# Heavy- and light-chain mutations in an antibody Fv against a helix-turn-helix domain protein

Target, helix-turn-helix domain protein: MYEKYAKRRDELGLTDYKVAQMSGVLTSTLSEWKKHYETDGQSGYQPKLKKISAIASVLGMSVTDFIN

Starting antibody Fv, heavy chain (VH) then light chain (VL), each numbered sequentially from its own first residue: VH: QVQLQQPGAELVKPGASVKMSCKASGYTFTYALMTWVKQRPGQGLEWIGDIATGSGKTNYNEKFKSKATLTVDTSSSTAYMQLRSLTSEDSAVYYCARLTAGTSPDNLLSIYWGQGTSVTVSS VL: DIVLTQSPVSLAVSLGQRATISCRASESVLKDRSLHMYWYQQKPGQAPKLLIYRASVLASGIPARFSGSGSRTDFTLTIHPVEADDVATYYCQQTAKEPPTFGGGTKLEIK

Modelled complex:
């Protein structure tokens, strides 16, 4: 999930800060998501479905694109 | 077709305020970033700030925090910038530009600019 | 703030030749694995138009005779071949660090 976010962010040339601004999620949500990914779930957290949906809308993705 | 409509000109007196609009058409207003840019005659471009069109979250250049206020009205798909305490240094063209990440057939980053509002501050 | 220095301030290029415009950043514009450098074209009396984002990616509808390149702090916009429609001022912009900043502009003329 996070890896697909990061790849799409990079493809569009956006920063985490810009994605947070456009989606309305807190910048800490994106940093905690990265931490969760990097620690294999031992710290940080994943965004809830509502936040994932907002991020997907900014990136021009569907929620199902994140899962697959 | 995406368009951003701005009023063409505003003539204002020193010390007054002006509120200018940037109306989006032909595109979904949410999940975009509306950016405001100042250009003085014969000079370059300065970033004033931006506003997330869905949440209303703002981010300002520190240089303009005491000068500009950015708002959005989602029901009318319109962003606004108010400039206060106008001086001759505020005479410029003010652009809005909309950043979206990808909802077009190309699914690419997109930035569309309004035609600009020319503000003239005269005594 | 990241200062962007464009050179030259102006240039004149014959039709069909290559125009090269430089933008140097006072700090790296690499952030979150991408180069956050944009190029704009502004014709007299018109709004800026996006040419290039992510330093080297053509914006939608921009002809392939425009290209961007560079790394971290040193960036180039190349126009080849130059056409009469290219008479404009060109600006670089970084969005890696707040506040976003613009270069001073480079005016391209035909001659």
């Amino acid at each position: 999930m996070y890896e697909k976010y990061a790849k799409r962010r990079d493809e569009l040339g956006l920063t985490d800060y810009k994605v947070a601004q456009m989606s309305g999620v807190l910048t800490s949500t994106l940093s905690e998501w990265k931490k969760h990914y990097e620690t294999d779930g031992q710290s940080g957290y994943q965004p809830k479905l509502k936040k994932i949906s907002a991020i997907a809308s900014v990136l021009g993705m569907s929620v199902t694109d994140f899962i697959n | 077709q995406v368009q951003l409509q701005q009023p063409g000109a505003e003539l204002v007196k020193p010390g007054a305020s002006v509120k200018m609009s940037c109306k989006a058409s032909g595109y979904t207003f949410t999940y975009a970033l509306m950016t405001w840019v100042k250009q003085r005659p014969g000079q370059g471009l300065e970033w004033i700030g931006d506003i997330a069109t869905g949440s209303g979250k703002t981010n300002y250049n520190e240089k303009f925090k005491s000068k500009a206020t950015l708002t959005v009205d989602t029901s009318s798909s319109t962003a606004y910038m108010q400039l206060r305490s106008l001086t001759s240094e505020d005479s410029a063209v003010y652009y809005c530009a909309r950043l979206t990440a990808g909802t077009s057939p190309d699914n690419l980053l997109s930035i569309y600019w309004g035609q600009g509002t020319s503000v003239t501050v005269s005594s | 703030d990241i200062v962007l220095t464009q050179s030259p301030v102006s240039l004149a290029v014959s039709l069909g030749q290559r125009a090269t415009i430089s933008c140097r950043a006072s700090e790296s514009v690499l952030k979150d694995r991408s180069l956050h450098m944009y190029w704009y074209q502004q014709k007299p009396g018109q709004a800026p138009k996006l040419l290039i984002y992510r330093a080297s990616v053509l914006a939608s509808g921009i002809p392939a005779r425009f290209s961007g390149s560079g790394s971290r702090t040193d960036f180039t916009l190349t126009i080849h071949p130059v056409e009469a429609d290219d008479v404009a001022t060109y600006y670089c912009q970084q969005t890696a660090k707040e506040p976003p900043t613009f270069g001073g502009g480079t005016k391209l003329e035909i001659k």

Every structure, contact and outcome below comes from computer models of the complex and of how good its interface looks; nothing has been measured.

1. The first step pairs two heavy-chain mutations, D50G in CDR-H2 and G102I in CDR-H3. Together they are predicted to destabilize the complex strongly, so the parent stays as it is. In the parent, heavy Asp50 forms a salt bridge with the target's Lys18 and a hydrogen bond to its Gln21, while heavy Gly102 only grazes Val58, Leu59 and Gly60. The model finds no trustworthy placement for the double mutant, so its new contacts can't be read. Losing the negative charge opposite Lys18 is a likely factor, but the bulk of Ile102 could matter just as much.

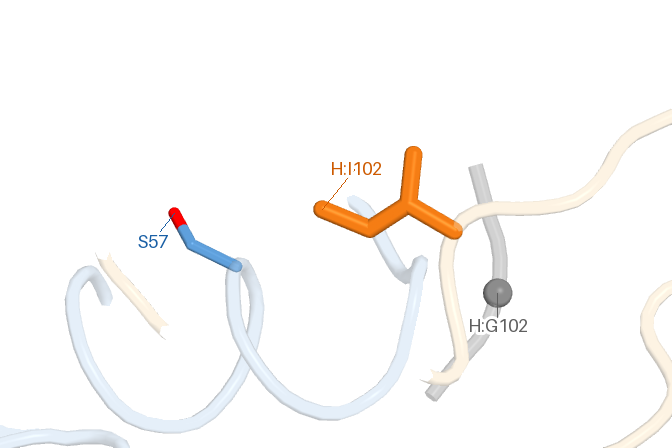
Close-up of heavy G102I near the target's Ser57, with the old side chain in gray, the new one in orange and the target's residues in blue. Here and below, any dashes link polar atoms that lie close in one sampled model; only those that persist from model to model count as bonds in the text.

2. Next come two light-chain mutations in CDR-L1, K31R and S34F. The pair is predicted to destabilize the complex, and the parent is kept. Light Lys31 rests on the target's Thr15, and Arg31 loses that contact. Light Ser34 lies lightly against Asp10 and Gly13, whereas Phe34 packs on Asp10. Elsewhere, heavy Leu99 no longer packs on Met22. One plausible reason is that a large aromatic ring gains little beside a charged aspartate, though the two mutations aren't separated here.

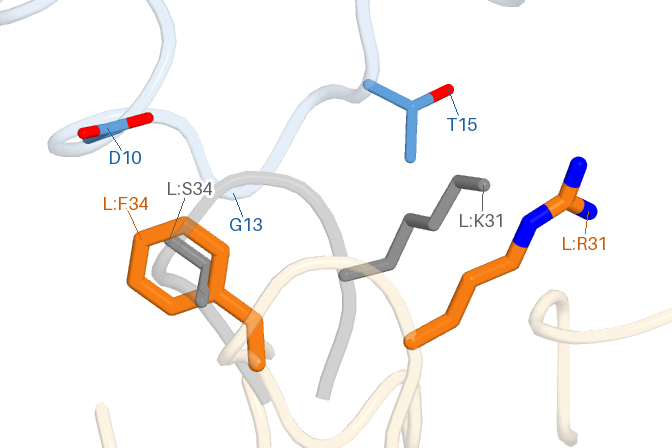
Close-up of light K31R and S34F, with the target's Asp10, Gly13 and Thr15.

3. This step joins heavy A52L in CDR-H2 to light R54V in CDR-L2. The complex is predicted to be strongly destabilized, and the parent doesn't change. Heavy Ala52 has only slight contact with the target's Gln21. Light Arg54 does much more: its side chain hydrogen-bonds to the backbone of Asp10 and Glu11 and packs on Glu11 and Gly13. No reliable pose emerges for the variant. Valine can't make those side-chain hydrogen bonds, which probably hurts, but the larger Leu52 may share the blame.

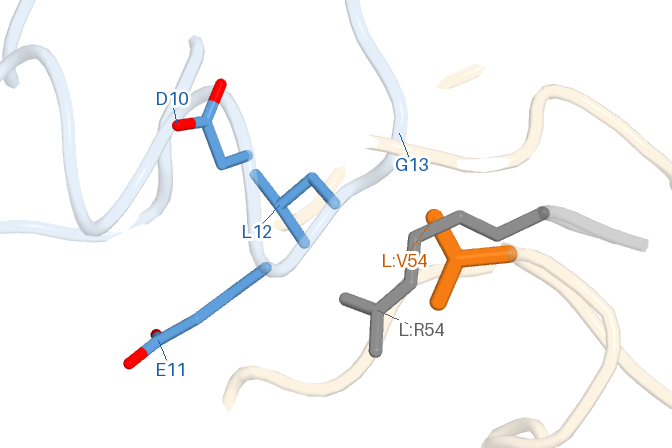
Close-up of light R54V, with the target's Asp10, Glu11, Leu12 and Gly13.

4. Here a single heavy-chain mutation is tried, K57N in CDR-H2. It is predicted to stabilize the complex, and K57N becomes part of the new parent. Heavy Lys57 has no lasting contact with the target. Asn57 packs on Gln21 and hydrogen-bonds with it through both its own backbone and its side chain, the latter reaching the backbone of Gln21. Heavy Ala52 and Ser55 also gain contacts there, while heavy Asn107 loses a hydrogen bond to Arg8 and heavy Leu109 its packing on Leu12. A short, uncharged polar side chain seems a better match for polar Gln21 than a long charged one.

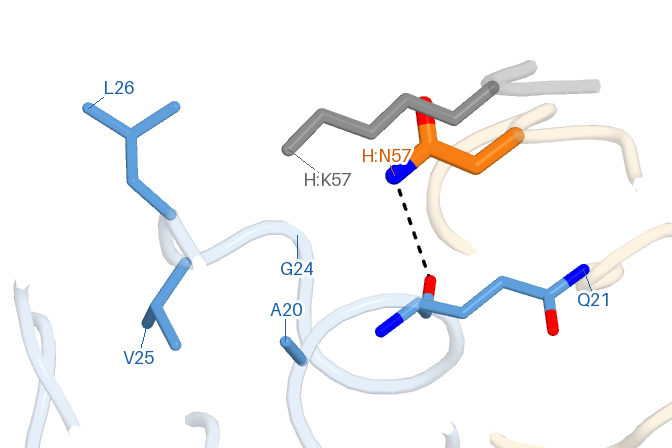
Close-up of heavy K57N, with the target's Ala20, Gln21, Gly24, Val25 and Leu26.

5. Heavy D50G returns on the new parent, now with heavy L108I in CDR-H3. Again the prediction is strong destabilization, and the parent stands. Heavy Asp50 still holds Lys18 by a salt bridge and Gln21 by a hydrogen bond, while heavy Leu108 only brushes Arg8, Glu11 and Leu12. The variant has no dependable pose. Leu to Ile is a modest change at a lightly used position, so the loss of Asp50 is the stronger suspect, though not a proven one.

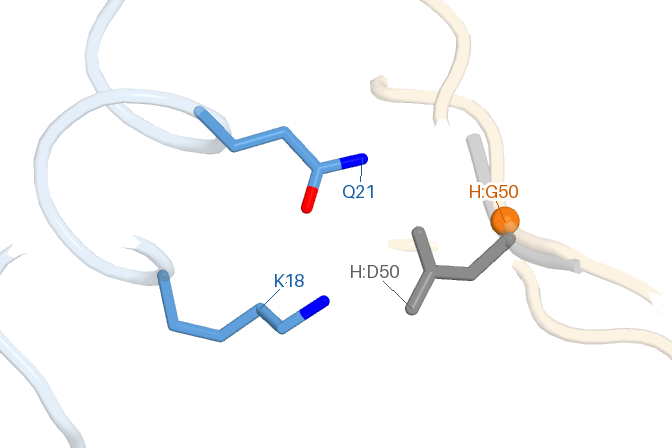
Close-up of heavy D50G, the variant laid onto the earlier design's pose, with the target's Lys18 and Gln21.

6. Heavy L108W in CDR-H3 is combined with light R54K in CDR-L2. This is predicted to destabilize the complex, and the parent is retained. Trp108 makes no more than slight contact with Leu12. Light Lys54 keeps the hydrogen bonds to the backbone of Asp10 and Glu11 but gives up Arg54's packing on those two residues, touching Leu12 and Gly13 instead. Heavy Asn57 also loses both of its hydrogen bonds to Gln21. Keeping a positive charge at light 54 is apparently not enough to offset the other changes, and which mutation costs more stays open.

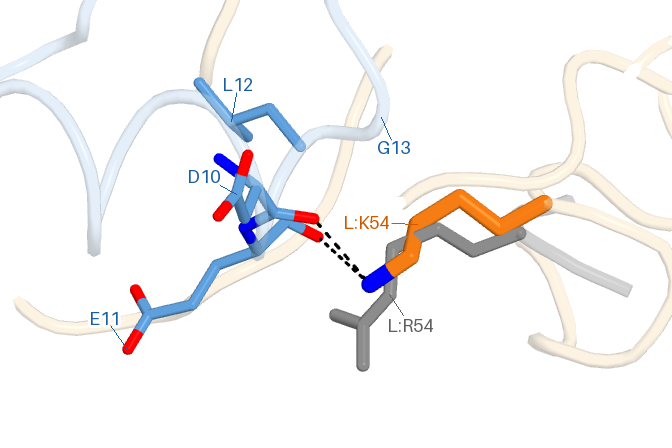
Close-up of light R54K, with the target's Asp10, Glu11, Leu12 and Gly13.

7. Light K31G, in CDR-L1, is tested alone. The predicted stability of the complex is about unchanged, and the mutation is not carried forward. Gly31 drops the packing on Thr15, and neighboring light Asp32 loses its contacts with Arg9 and its hydrogen bond to the backbone of Asp16. That so little follows suggests these contacts at the edge of CDR-L1 contribute little overall.

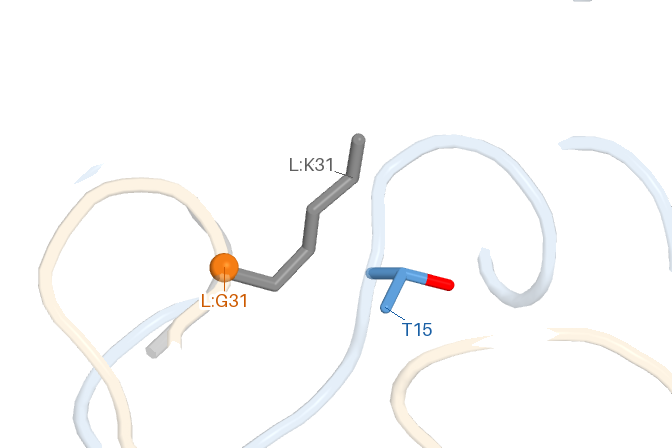
Close-up of light K31G, with the target's Thr15.

8. Another lone CDR-L1 mutation follows, light R33I. It is predicted to destabilize the complex, so the parent keeps Arg33. That arginine forms salt bridges with the target's Glu3 and Asp10, despite sitting near the like-charged Arg9. Ile33 still packs on Asp10, but it has no charge with which to pair with either acid, and this is the likeliest reason for the loss.

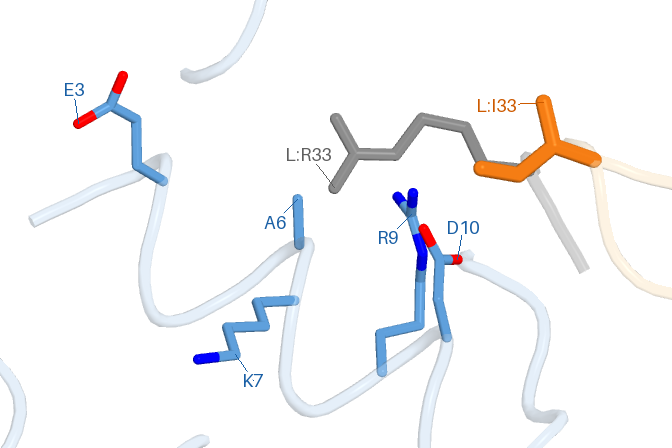
Close-up of light R33I, with the target's Glu3, Ala6, Lys7, Arg9 and Asp10.

9. Two mutations are made together: heavy L109V in CDR-H3 and light Y53E in the framework. The complex is predicted to be destabilized, and neither is kept. Val109 actually packs on Leu12, which Leu109 only skims. Light Tyr53 lightly touches Glu11 and Leu12, and Glu53 leaves both. A negative charge placed near the target's Glu11 is unlikely to help, but the contacts don't settle which mutation is responsible.

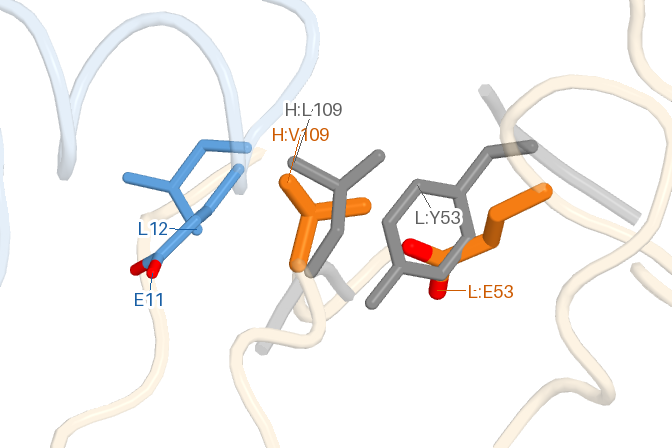
Close-up of heavy L109V and light Y53E, with the target's Glu11 and Leu12.

10. Both mutations in this step are to asparagine in the heavy chain, Y31N in CDR-H1 and D50N in CDR-H2. The pair is predicted to destabilize the complex strongly, and the parent holds. Tyr31 packs on Ser57 and Val58, and Asp50 makes its salt bridge with Lys18 and hydrogen bond to Gln21. The variant yields no pose worth trusting. Asn50 is close to Asp in size but lacks its charge, and Asn31 lacks an aromatic ring, so either loss could be serious.

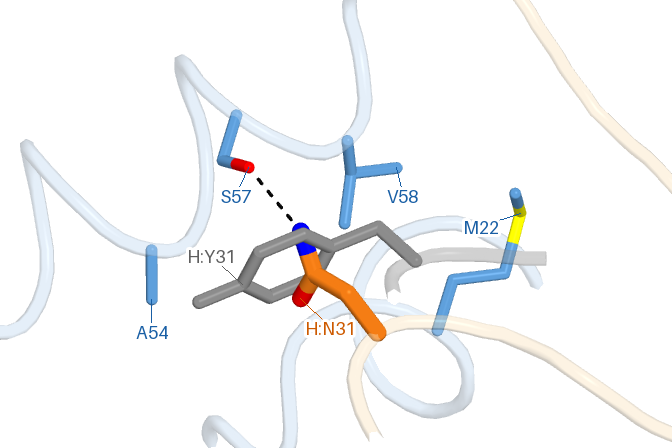
Close-up of heavy Y31N, with the target's Met22, Ala54, Ser57 and Val58.

11. Heavy A52G in CDR-H2 and heavy L109I in CDR-H3 are introduced together. They are predicted to stabilize the complex, and both enter the new parent. Gly52 has less contact than Ala52, which packed on Gln21 and Met22. Ile109 packs on Leu12 and Leu14, a sensible nonpolar match. Heavy Asp50 exchanges its salt bridge with Lys18 and hydrogen bond to Gln21 for a hydrogen bond to Tyr17, and heavy Gly102 gains a backbone-to-backbone hydrogen bond with Val58. The benefit belongs to the pair, since neither mutation is tested alone.

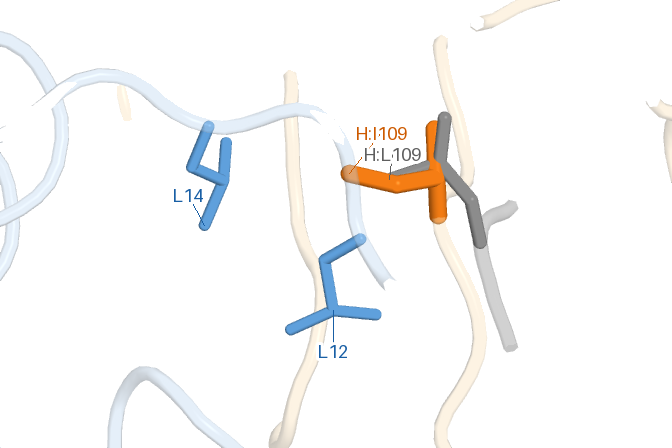
Close-up of heavy L109I, with the target's Leu12 and Leu14.

12. Heavy L99Y changes one residue in CDR-H3. The prediction is a destabilized complex, and Leu99 remains in the parent. Leu99 packs on Lys18 and Met22. Tyr99 turns to other partners, with a side-chain hydrogen bond to the backbone of Leu12 and packing on Leu14. Heavy Asp50 regains its salt bridge with Lys18, yet the heavy Gly102 bond to Val58 and the heavy Asn107 backbone bond to Arg8 disappear. Leucine's compact nonpolar side chain probably suits Met22 better than a bulkier phenol does.

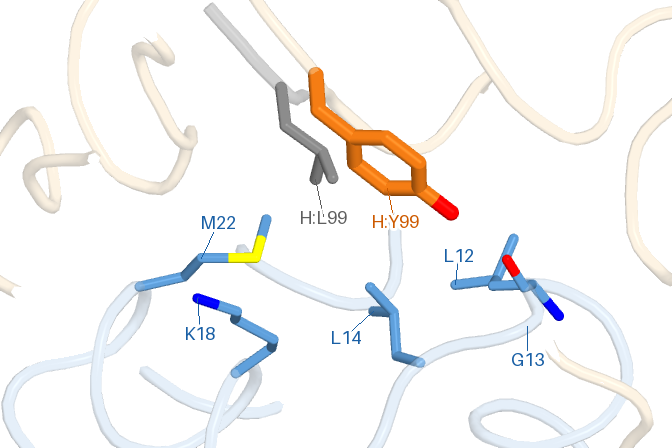
Close-up of heavy L99Y, with the target's Leu12, Gly13, Leu14, Lys18 and Met22.

13. Heavy A32R in CDR-H1 is paired with heavy N59V in CDR-H2. Strong destabilization is predicted, and the parent is unchanged. Ala32 barely reaches Met22, while Asn59 packs on Tyr17 and hydrogen-bonds to it. The variant's pose is too uncertain to interpret. Val59 can't replace the side-chain hydrogen bond, but a large charged arginine near nonpolar Met22 is an equally reasonable suspect.

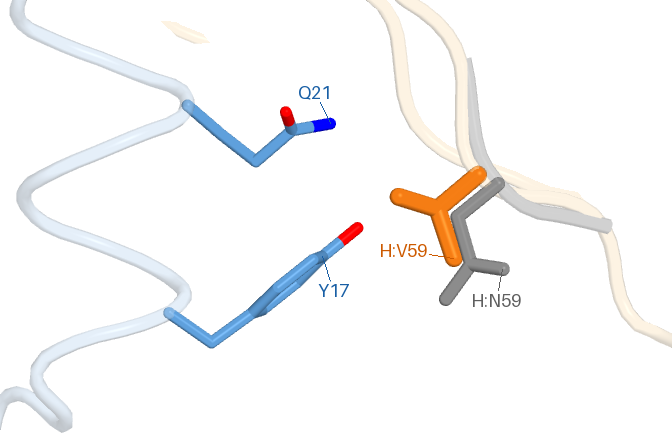
Close-up of heavy N59V, the variant laid onto the earlier design's pose, with the target's Tyr17 and Gln21.

14. Heavy N59G in CDR-H2 now comes with light Y38N in CDR-L1. The complex is predicted to be about as stable as before, and the parent is kept. Gly59 only skims Tyr17 and Gln21, and Asn38 loses Tyr38's hydrogen bond to Lys18. Heavy Ile109 also leaves Leu12 and Leu14, while heavy Asp50 gains a hydrogen bond to Gln21 and heavy Leu99 packs on Leu14. The gains may offset the losses, which would make the Asn59 hydrogen bond to Tyr17 look dispensable.

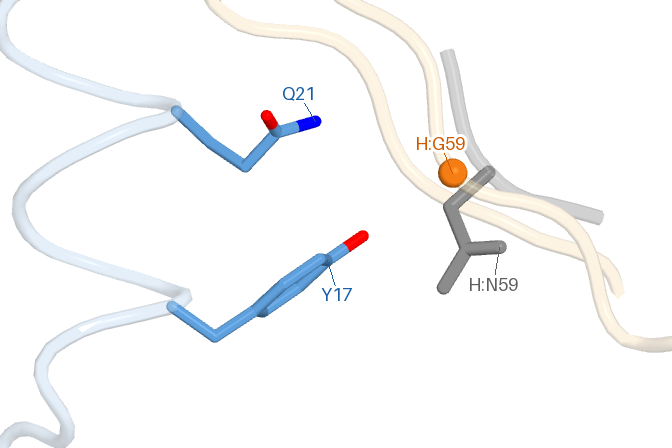
Close-up of heavy N59G, with the target's Tyr17 and Gln21.

15. Light E98Y, in CDR-L3, stands alone. It is predicted to destabilize the complex, so Glu98 stays. Locally this is surprising: Glu98 scarcely meets Tyr17, whereas Tyr98 packs on it and hydrogen-bonds to Gln21. Farther away, heavy Asp50 loses its hydrogen bond to Tyr17, heavy Gly102 its bond to Val58, and heavy Asn107 its bond to the backbone of Gly60. The larger side chain may disturb the heavy chain's fit, but the contacts don't prove it.

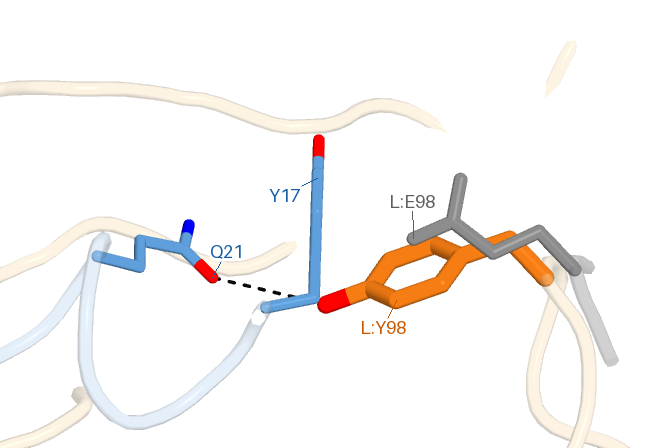
Close-up of light E98Y, with the target's Tyr17 and Gln21.

16. Heavy S55R in CDR-H2 is tried with light Y53F in the framework. Together they are predicted to destabilize the complex, and the parent remains. Ser55's side chain hydrogen-bonds to the backbone of Gln21; Arg55 reaches past it to pack on Gly24 and bond to that residue's backbone. Light Phe53 packs on Leu12, a local gain. The heavy Gly102 bond to Val58 and heavy Asn107's contacts with Gly60 are lost. Arginine may simply be too large for this spot, though the pairing leaves that unproven.

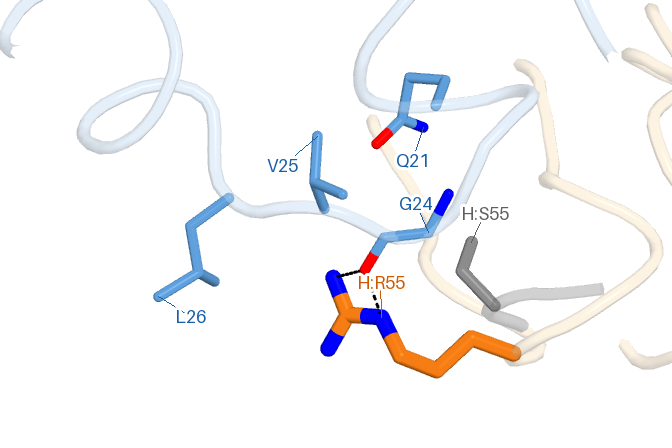
Close-up of heavy S55R, with the target's Gln21, Gly24, Val25 and Leu26.

17. Heavy Y31F in CDR-H1 and heavy T58P in CDR-H2 are made together. The pair is predicted to stabilize the complex, and both join the parent. Phe31 packs on Ala54, Ser57 and Val58 just as Tyr31 did, so the aromatic ring seems to matter there more than the hydroxyl. Thr58 hardly touches Gln21, and Pro58 has no steady contact. Nearby, heavy Gly54 and Ser55 gain backbone-to-backbone hydrogen bonds with Gln21, and heavy Leu33 packs on Lys18. The heavy Asn59 hydrogen bond to Tyr17 is lost. How the benefit divides between the two mutations is unknown.

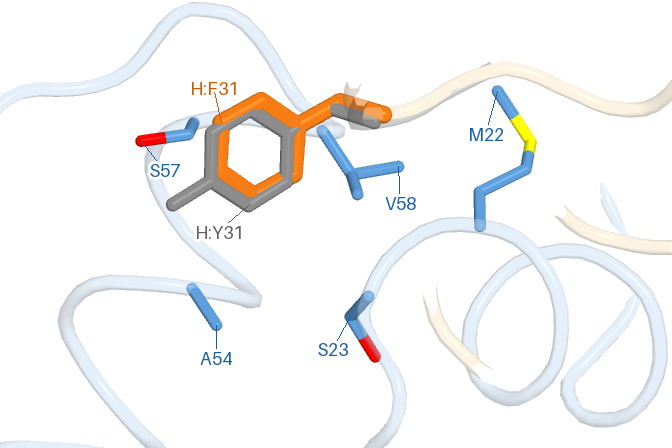
Close-up of heavy Y31F, with the target's Met22, Ser23, Ala54, Ser57 and Val58.

That last parent is the best design overall, predicted to be far more stable in complex than the start. It carries heavy Y31F, A52G, K57N, T58P and L109I, with the light chain unchanged.

Final design, heavy chain then light chain: VH: QVQLQQPGAELVKPGASVKMSCKASGYTFTFALMTWVKQRPGQGLEWIGDIGTGSGNPNYNEKFKSKATLTVDTSSSTAYMQLRSLTSEDSAVYYCARLTAGTSPDNLISIYWGQGTSVTVSS VL: DIVLTQSPVSLAVSLGQRATISCRASESVLKDRSLHMYWYQQKPGQAPKLLIYRASVLASGIPARFSGSGSRTDFTLTIHPVEADDVATYYCQQTAKEPPTFGGGTKLEIK

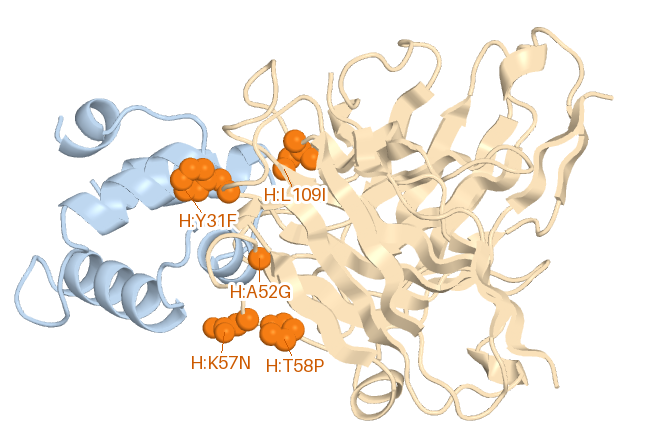
The whole final complex, with the target in pale blue, the binder in pale orange and the side chains that differ from the start as orange spheres.

What does this target want from a binder? Around Gln21, the predictions favor a compact, polar CDR-H2. Heavy Asn57 has the clearest support, because it was tested alone. Small residues at heavy 52 and 55 also look favorable, but Leu52 and Arg55 were only tried alongside other mutations.

Against the nonpolar parts of the surface, they favor an aromatic ring at heavy 31 over Ala54 and Val58, leucine at heavy 99 over Met22, and isoleucine at heavy 109 over Leu12 and Leu14. Only the leucine was tested in isolation.

Charge matters too. Light Arg33 pairs with Asp10, and replacing it alone with a nonpolar residue is unfavorable. Light Arg54 is best kept beside Asp10 and Glu11, and heavy Asp50 beside Tyr17 and Lys18. All three steps that replaced Asp50 were strongly unfavorable, but each carried a second mutation, and the final design keeps Asp50 without its salt bridge to Lys18.

The predictions advise against tyrosine at light 98, even though it adds local contacts. Light 31 tolerates glycine, so it is a poor place to look for large gains. The wider lesson is to judge a mutation by the whole interface: a new contact in one place can come with losses in another.